# Charge and fit in a minibinder against acylphosphatase

The site on acylphosphatase considered here poses a mixed chemical problem. Several arginines and an aspartate lie beside exposed hydrophobic side chains and a glycine-containing loop. A binder must accommodate both kinds of surface, and any charge it buries gives up favorable interactions with water.

Target sequence: MKRRVHVLVYGRVQGVFFRDFTRRQAHRFGVKGWVRNLMDGSVEIMAEGDEENLKLFLDEVRKGPPLAVVEKLDVEWMDFKGEFLDFRITF

Starting design, an 87-residue minibinder: PLEKLNLSKEERDKILNEIKKGIKDLIKENGGEGDQDDLSDEIQEILRKVVKEVLNVDPEKVEEIAGVFDDYVYDNGIFEKLKREVQ

Predicted structure:
């Protein structure tokens, strides 16, 4: 039951260790993909893994690290592609 | 970016220079092993220490400023540039 999800995270989410937090949660739940900061101040995530683990991962992303204020998540669920071998901060 | 912090140019430059020195020392101590993600705990400790030492502000403010510098280090490829300098 492998799935893929594209996420846009809005709020006070840059300059608060959000990308590192996301990478750590991805490792914790066996999620692979990437996270990056966008020029509009949002954070973008592409992630693949077991659907149940992806849901747990998204619960943590919605909370964010202590200094973050997550105001909105735009989540798009997709079919698994098997594209990723690790989880990385990218640009 | 760093400009969004309420810091003087002198404070920003001092913090950045001390961060680079600390990260370079970390790379040497680690024998050139590991990438920025592998050493993120150590790098974040360096960021917090330097901000605390240069500005002597409370822990919440240290965390706020360090977070912005962490993004800066990632976004400007600082770790990889320093790794090449050490090698």
């Amino acid at each position: 039951m492998k799935r893929r999800v594209h996420v846009l995270v809005y709020g006070r989410v840059q300059g608060v260790f959000f990308r590192d937090f996301t990478r750590r949660q991805a490792h914790r739940f066996g999620v692979k993909g990437w996270v990056r900061n966008l020029m509009d101040g949002s954070v973008e995530i592409m992630a693949e893994g077991d659907e149940e683990n992806l849901k747990l991962f998204l619960d943590e992303v919605r909370k964010g690290p202590p200094l973050a204020v997550v105001e909105k998540l735009d989540v798009e669920w997709m079919d698994f592609k098997g594209e990723f071998l690790d989880f990385r901060i990218t640009f | 970016p760093l400009e969004k912090l309420n810091l003087s140019k002198e404070e920003r430059d001092k913090i950045l220079n001390e961060i680079k020195k600390g990260i370079k020392d970390l790379i040497k101590e680690n024998g050139g092993e590991g990438d920025q993600d592998d050493l993120s705990d150590e790098i974040q400790e360096i960021l917090r220490k330097v901000v605390k030492e240069v500005l002597n502000v409370d822990p919440e403010k240290v965390e706020e400023i360090a977070g912005v510098f962490d993004d800066y280090v990632y976004d400007n490829g600082i770790f990889e540039k320093l790794k090449r300098e050490v090698q």

All structures and changes in binding reported here are predicted, not measured.

The binder's helix 2 faces target F17, D20, R23 and R24, while helix 3 reaches target G15, F17, R19, N37, L67, I89 and F91. Each trial mutates the running best, initially the starting design.

## Trial 1: Q44->M and D70->F

Introduced into the running best, Q44->M and D70->F produce a large predicted loss in binding. Both original residues pack against target F17, and Q44 also hydrogen-bonds to target D20, a role methionine cannot fill. The binder adopts a different pose, with M44 against target F91 and F70 against target T90 and F91.

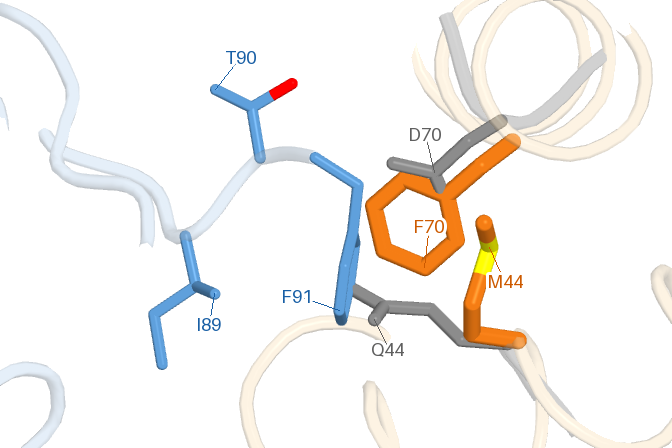
Q44->M and D70->F near target I89, T90 and F91, with the old binder laid onto the new pose (old side chains gray, new ones orange, target residues blue). Here and below, any dashes link polar atoms that lie close in one sampled model; the description keeps to bonds found in a majority of the models.

## Trial 2: V68->A and D75->L

Together, V68->A and D75->L likely disfavor complex formation strongly. Binder V68 rests on target G15, and D75 forms a salt bridge with target R19. The variant has no reliable placement. Removing the carboxylate is a plausible cause, although the smaller alanine may contribute.

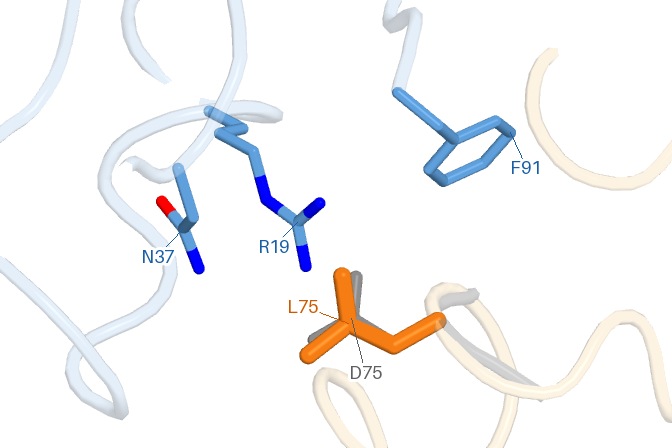
D75->L near target R19, N37 and F91, with the variant laid onto the earlier pose.

## Trial 3: D71->T

Relative to the running best, D71->T probably binds far worse. Binder D71 forms a salt bridge with target R19 and hydrogen-bonds to target N37 and the G15 backbone. Threonine, neutral and branched, presumably cannot serve all three partners, and no convincing complex emerges.

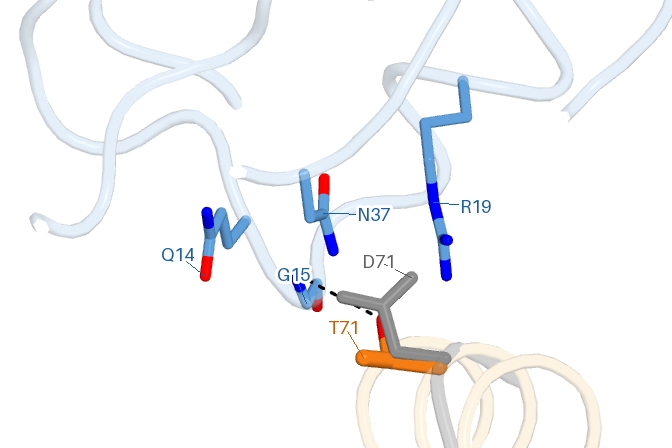
D71->T near target Q14, G15, R19 and N37.

## Trial 4: G67->D and Y74->F

The G67->D and Y74->F changes seem to hurt predicted binding badly. Binder G67 grazes target G15, V16 and F17, while Y74 lies against target I89 and F91. The variant's pose is uncertain. Phenylalanine keeps the ring, whereas aspartate adds bulk and charge in what may be a tight space, but this pair cannot separate their effects.

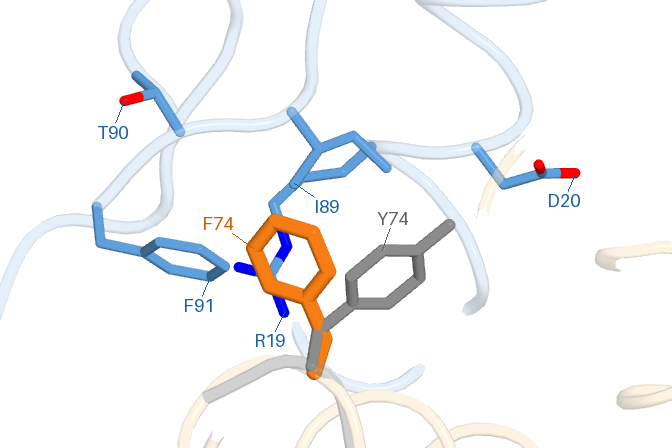
Y74->F near target R19, D20, I89, T90 and F91, with the variant laid onto the earlier pose.

## Trial 5: R48->E

In the running best, R48->E produces a large predicted loss in binding. Binder R48 only brushes target F17, yet the variant cannot be placed reliably. So slight a contact does not explain the result, though reversing the charge might disturb an already acidic binder face.

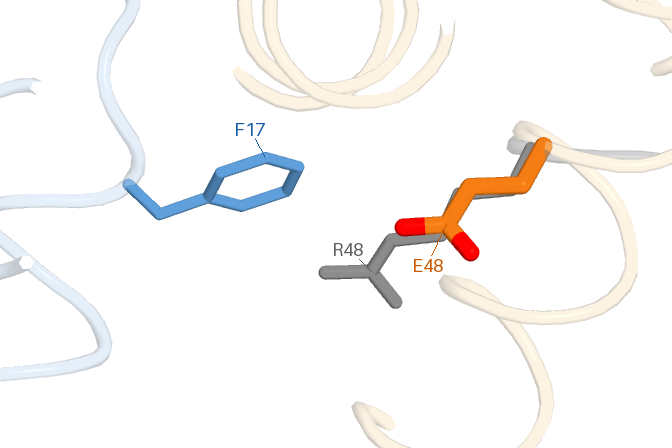
R48->E near target F17, with the variant laid onto the earlier pose.

## Trial 6: D41->R and D71->Y

Combining D41->R with D71->Y likely disfavors complex formation heavily. Binder D41 pairs with target R24, which arginine could repel, and tyrosine replaces the carboxylate linking D71 to target G15, R19 and N37. No dependable pose results, and either mutation could be responsible.

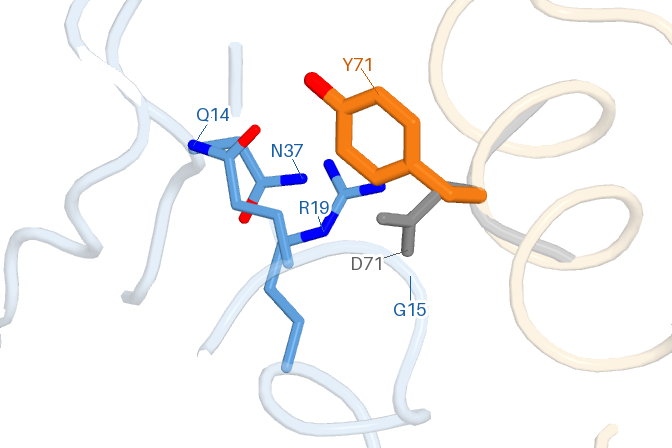
D71->Y near target Q14, G15, R19 and N37, with the variant laid onto the earlier pose.

## Trial 7: D71->Y and D75->W

Compared with the running best, D71->Y with D75->W probably binds much worse. Both of the binder's salt-bridge partners for target R19 become large aromatics, and the complex is poorly defined. Rings can stack on arginine, but these apparently cannot replace the two carboxylates.

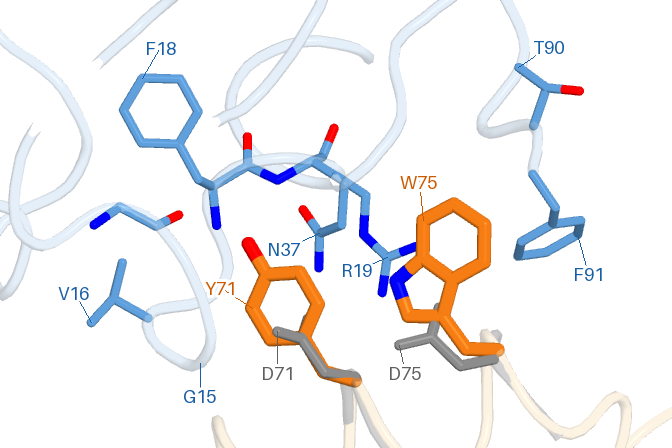
D71->Y and D75->W near target V13, G15, V16, F18, R19, N37, T90 and F91.

## Trial 8: D75->E

The D75->E change seems to hurt predicted binding considerably. Glutamate retains the salt bridge with target R19, and binder E64 gains one with target R12. These contacts do not account for the loss. The extra methylene may impose a less favorable geometry, which would mean that charge alone is insufficient here.

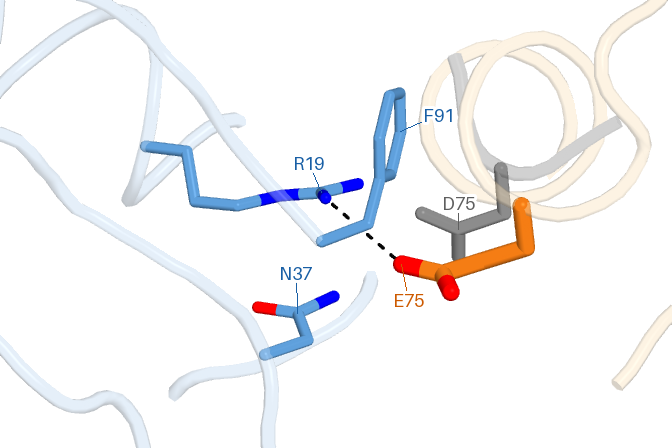
D75->E near target R19, N37 and F91.

## Trial 9: D41->Y

Introduced into the running best, D41->Y produces a predicted gain in binding. The salt bridge with target R24 gives way to a glancing tyrosine contact, while binder D37 gains a backbone hydrogen bond with target R23. The original ion pair may have been worth little, and helix 2 may now sit better. D41->Y is carried forward.

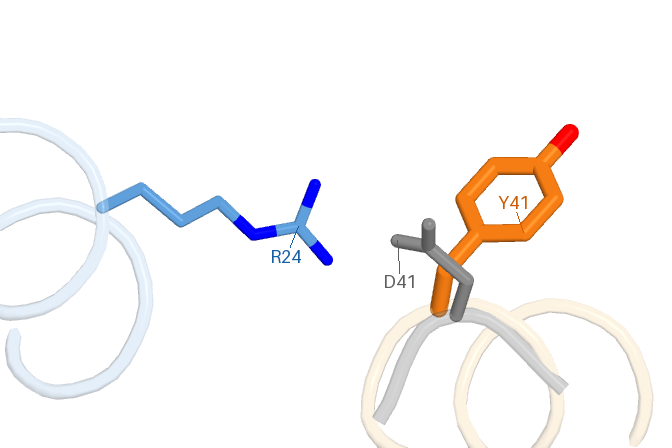
D41->Y beside target R24.

## Trial 10: E63->S and V68->T

Together, E63->S and V68->T likely favor complex formation. Binder E63 packs against target F17 and L67, which serine only skims. In the running best, V68 shares a backbone hydrogen bond with target G15, whereas threonine makes only light contact. Binder D37 also approaches the like-charged target D20.

These contacts offer no clear reason for the gain. Removing a charge beside hydrophobic residues might help, but neither mutation is tested alone. Both join Y41 in the running best.

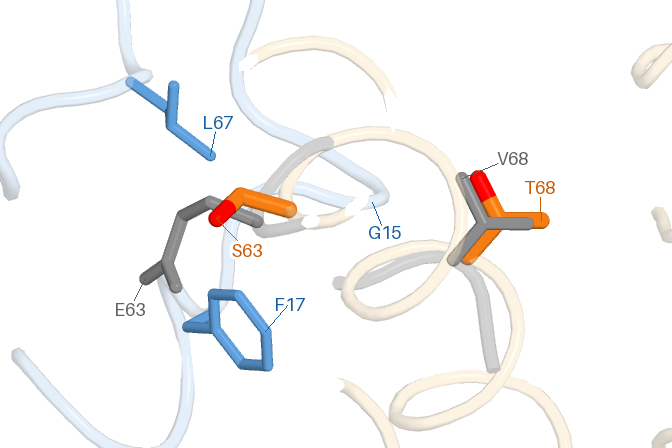
E63->S and V68->T near target G15, F17 and L67.

## Trial 11: Y41->W and Q44->V

Relative to the running best, Y41->W with Q44->V probably binds far worse. Tryptophan gives up the light touch on target R24 and finds no stable partner. Valine still packs on target F17 but cannot hydrogen-bond to target D20.

Binder S40 loses its hydrogen bonds to target D20 and R24. Although binder Y74 now bonds to D20 and D37 withdraws from it, D70 approaches that like charge. Disruption of helix 2's polar network may underlie the loss.

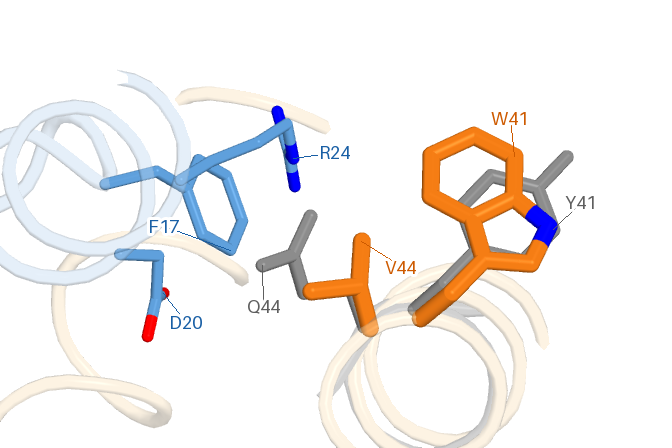
Y41->W and Q44->V near target F17, D20 and R24.

## Trial 12: D70->N

The D70->N change seems to hurt predicted binding. Asparagine keeps the packing on target F17 and hydrogen-bonds to target D20, as binder Y74 now does too. Binder D38 gains a salt bridge with target R23, and D37 leaves D20 and meets target I89.

However, the hydrogen bonds from binder Q44 to target D20 and from binder S40 to target R24 disappear. The new contacts apparently do not compensate.

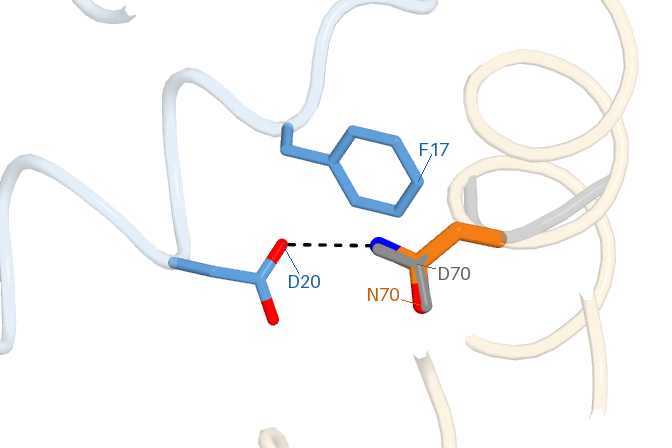
D70->N near target F17 and D20.

## Trial 13: R48->E and A66->V

Added to the running best, R48->E and A66->V produce a predicted loss in binding. Valine turns alanine's marginal contact with target F17 into packing, while glutamate loses arginine's faint contact with that ring. The loss is milder than for R48->E alone, but the parent design differs, so valine cannot be credited.

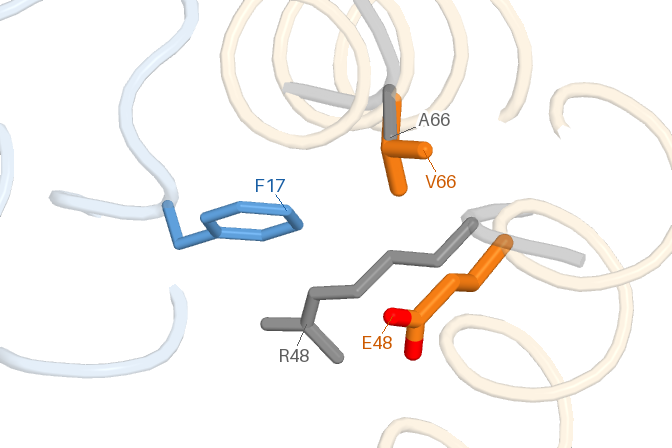
R48->E and A66->V near target F17.

## Trial 14: Y41->K and Q44->E

The pair Y41->K and Q44->E likely disfavors complex formation strongly. Lysine brings a positive charge to target R24. Glutamate still packs on target F17 but replaces a hydrogen bond to target D20 with a like-charge encounter.

Binder D70 also nears D20 as D37 retreats, and S40 loses its bond to D20. Repulsion plausibly outweighs the new contacts of binder A66 with F17 and Y74 with D20.

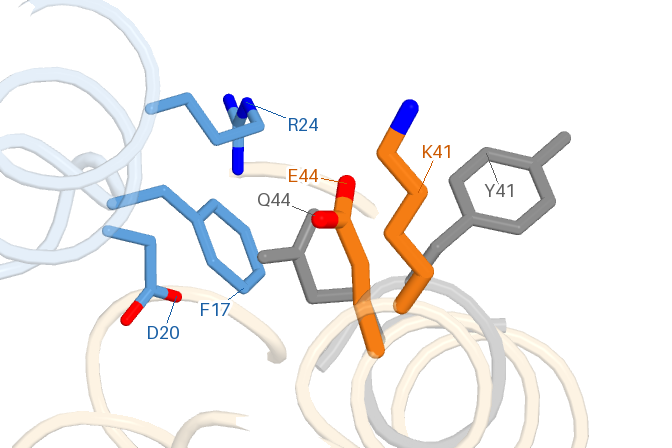
Y41->K and Q44->E near target F17, D20 and R24.

## Trial 15: Y41->W and A66->F

Against the running best, Y41->W with A66->F probably binds much worse. Binder Y41 and A66 lightly touch target R24 and F17, respectively, and enlarging both leaves no trustworthy pose. Crowding is possible, as a light contact need not imply a pocket to fill.

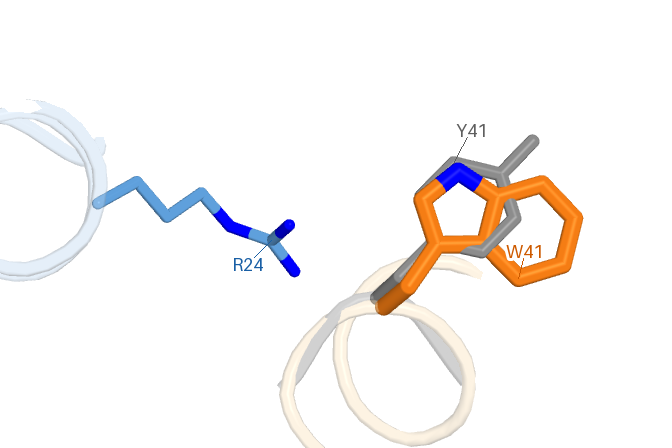
Y41->W beside target R24, with the variant laid onto the earlier pose.

## Trial 16: G67->D

The G67->D change seems to hurt predicted binding severely. Where glycine skims target G15, V16 and F17, aspartate instead forms a salt bridge with target R23 in a different pose. Together with trial 4, this suggests that the original arrangement cannot accommodate its size or charge.

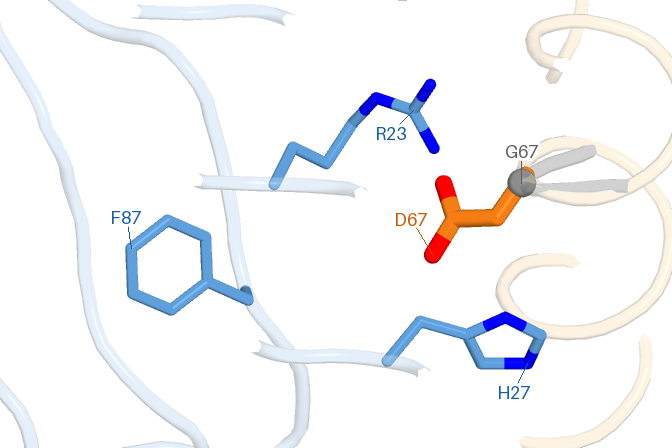
G67->D near target R23, H27 and F87, with the old binder laid onto the new pose.

## The final design

The best design overall comes from trial 10 and carries D41->Y, E63->S and V68->T. It is predicted to bind better than the start, through a confidently modelled interface.

Final sequence: PLEKLNLSKEERDKILNEIKKGIKDLIKENGGEGDQDDLSYEIQEILRKVVKEVLNVDPEKVSEIAGTFDDYVYDNGIFEKLKREVQ

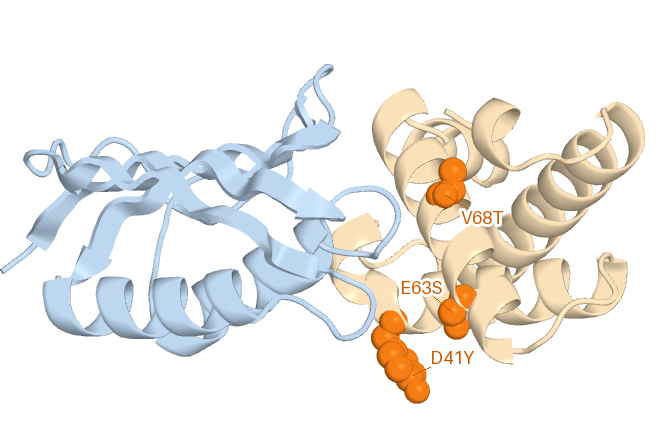
The final complex, with the target pale blue, the binder pale orange and side chains that differ from the start as orange spheres.

## What the target wants from a binder

The predictions favor short carboxylates at binder positions 71 and 75. Both pair with target R19, and D71 also holds target N37 and the G15 backbone. Around them, binder Y74 covers target I89 and F91, and D70 rests on target F17. Position 67 appears best left as glycine.

On helix 2, the favored arrangement uses neutral polar side chains: S40 bonding to target D20, R23 and R24, and Q44 bonding to D20 while packing on F17. Salt bridges from binder D37 to target R23 and binder E64 to target R12 complete the modelled interface, though these positions and S40 are never mutated. Where contact is light, the predictions prefer tyrosine to aspartate at 41, favor S63 and T68 as a pair, and retain R48.

They argue against replacing the aspartates at R19, even with glutamate at 75, and against exchanging the hydrogen bonds of S40 and Q44 for contacts elsewhere. On the weaker evidence of paired mutations, they also disfavor positive charge facing target R24, acidic or nonpolar residues at binder position 44, and large aromatics at binder positions 66 and 70.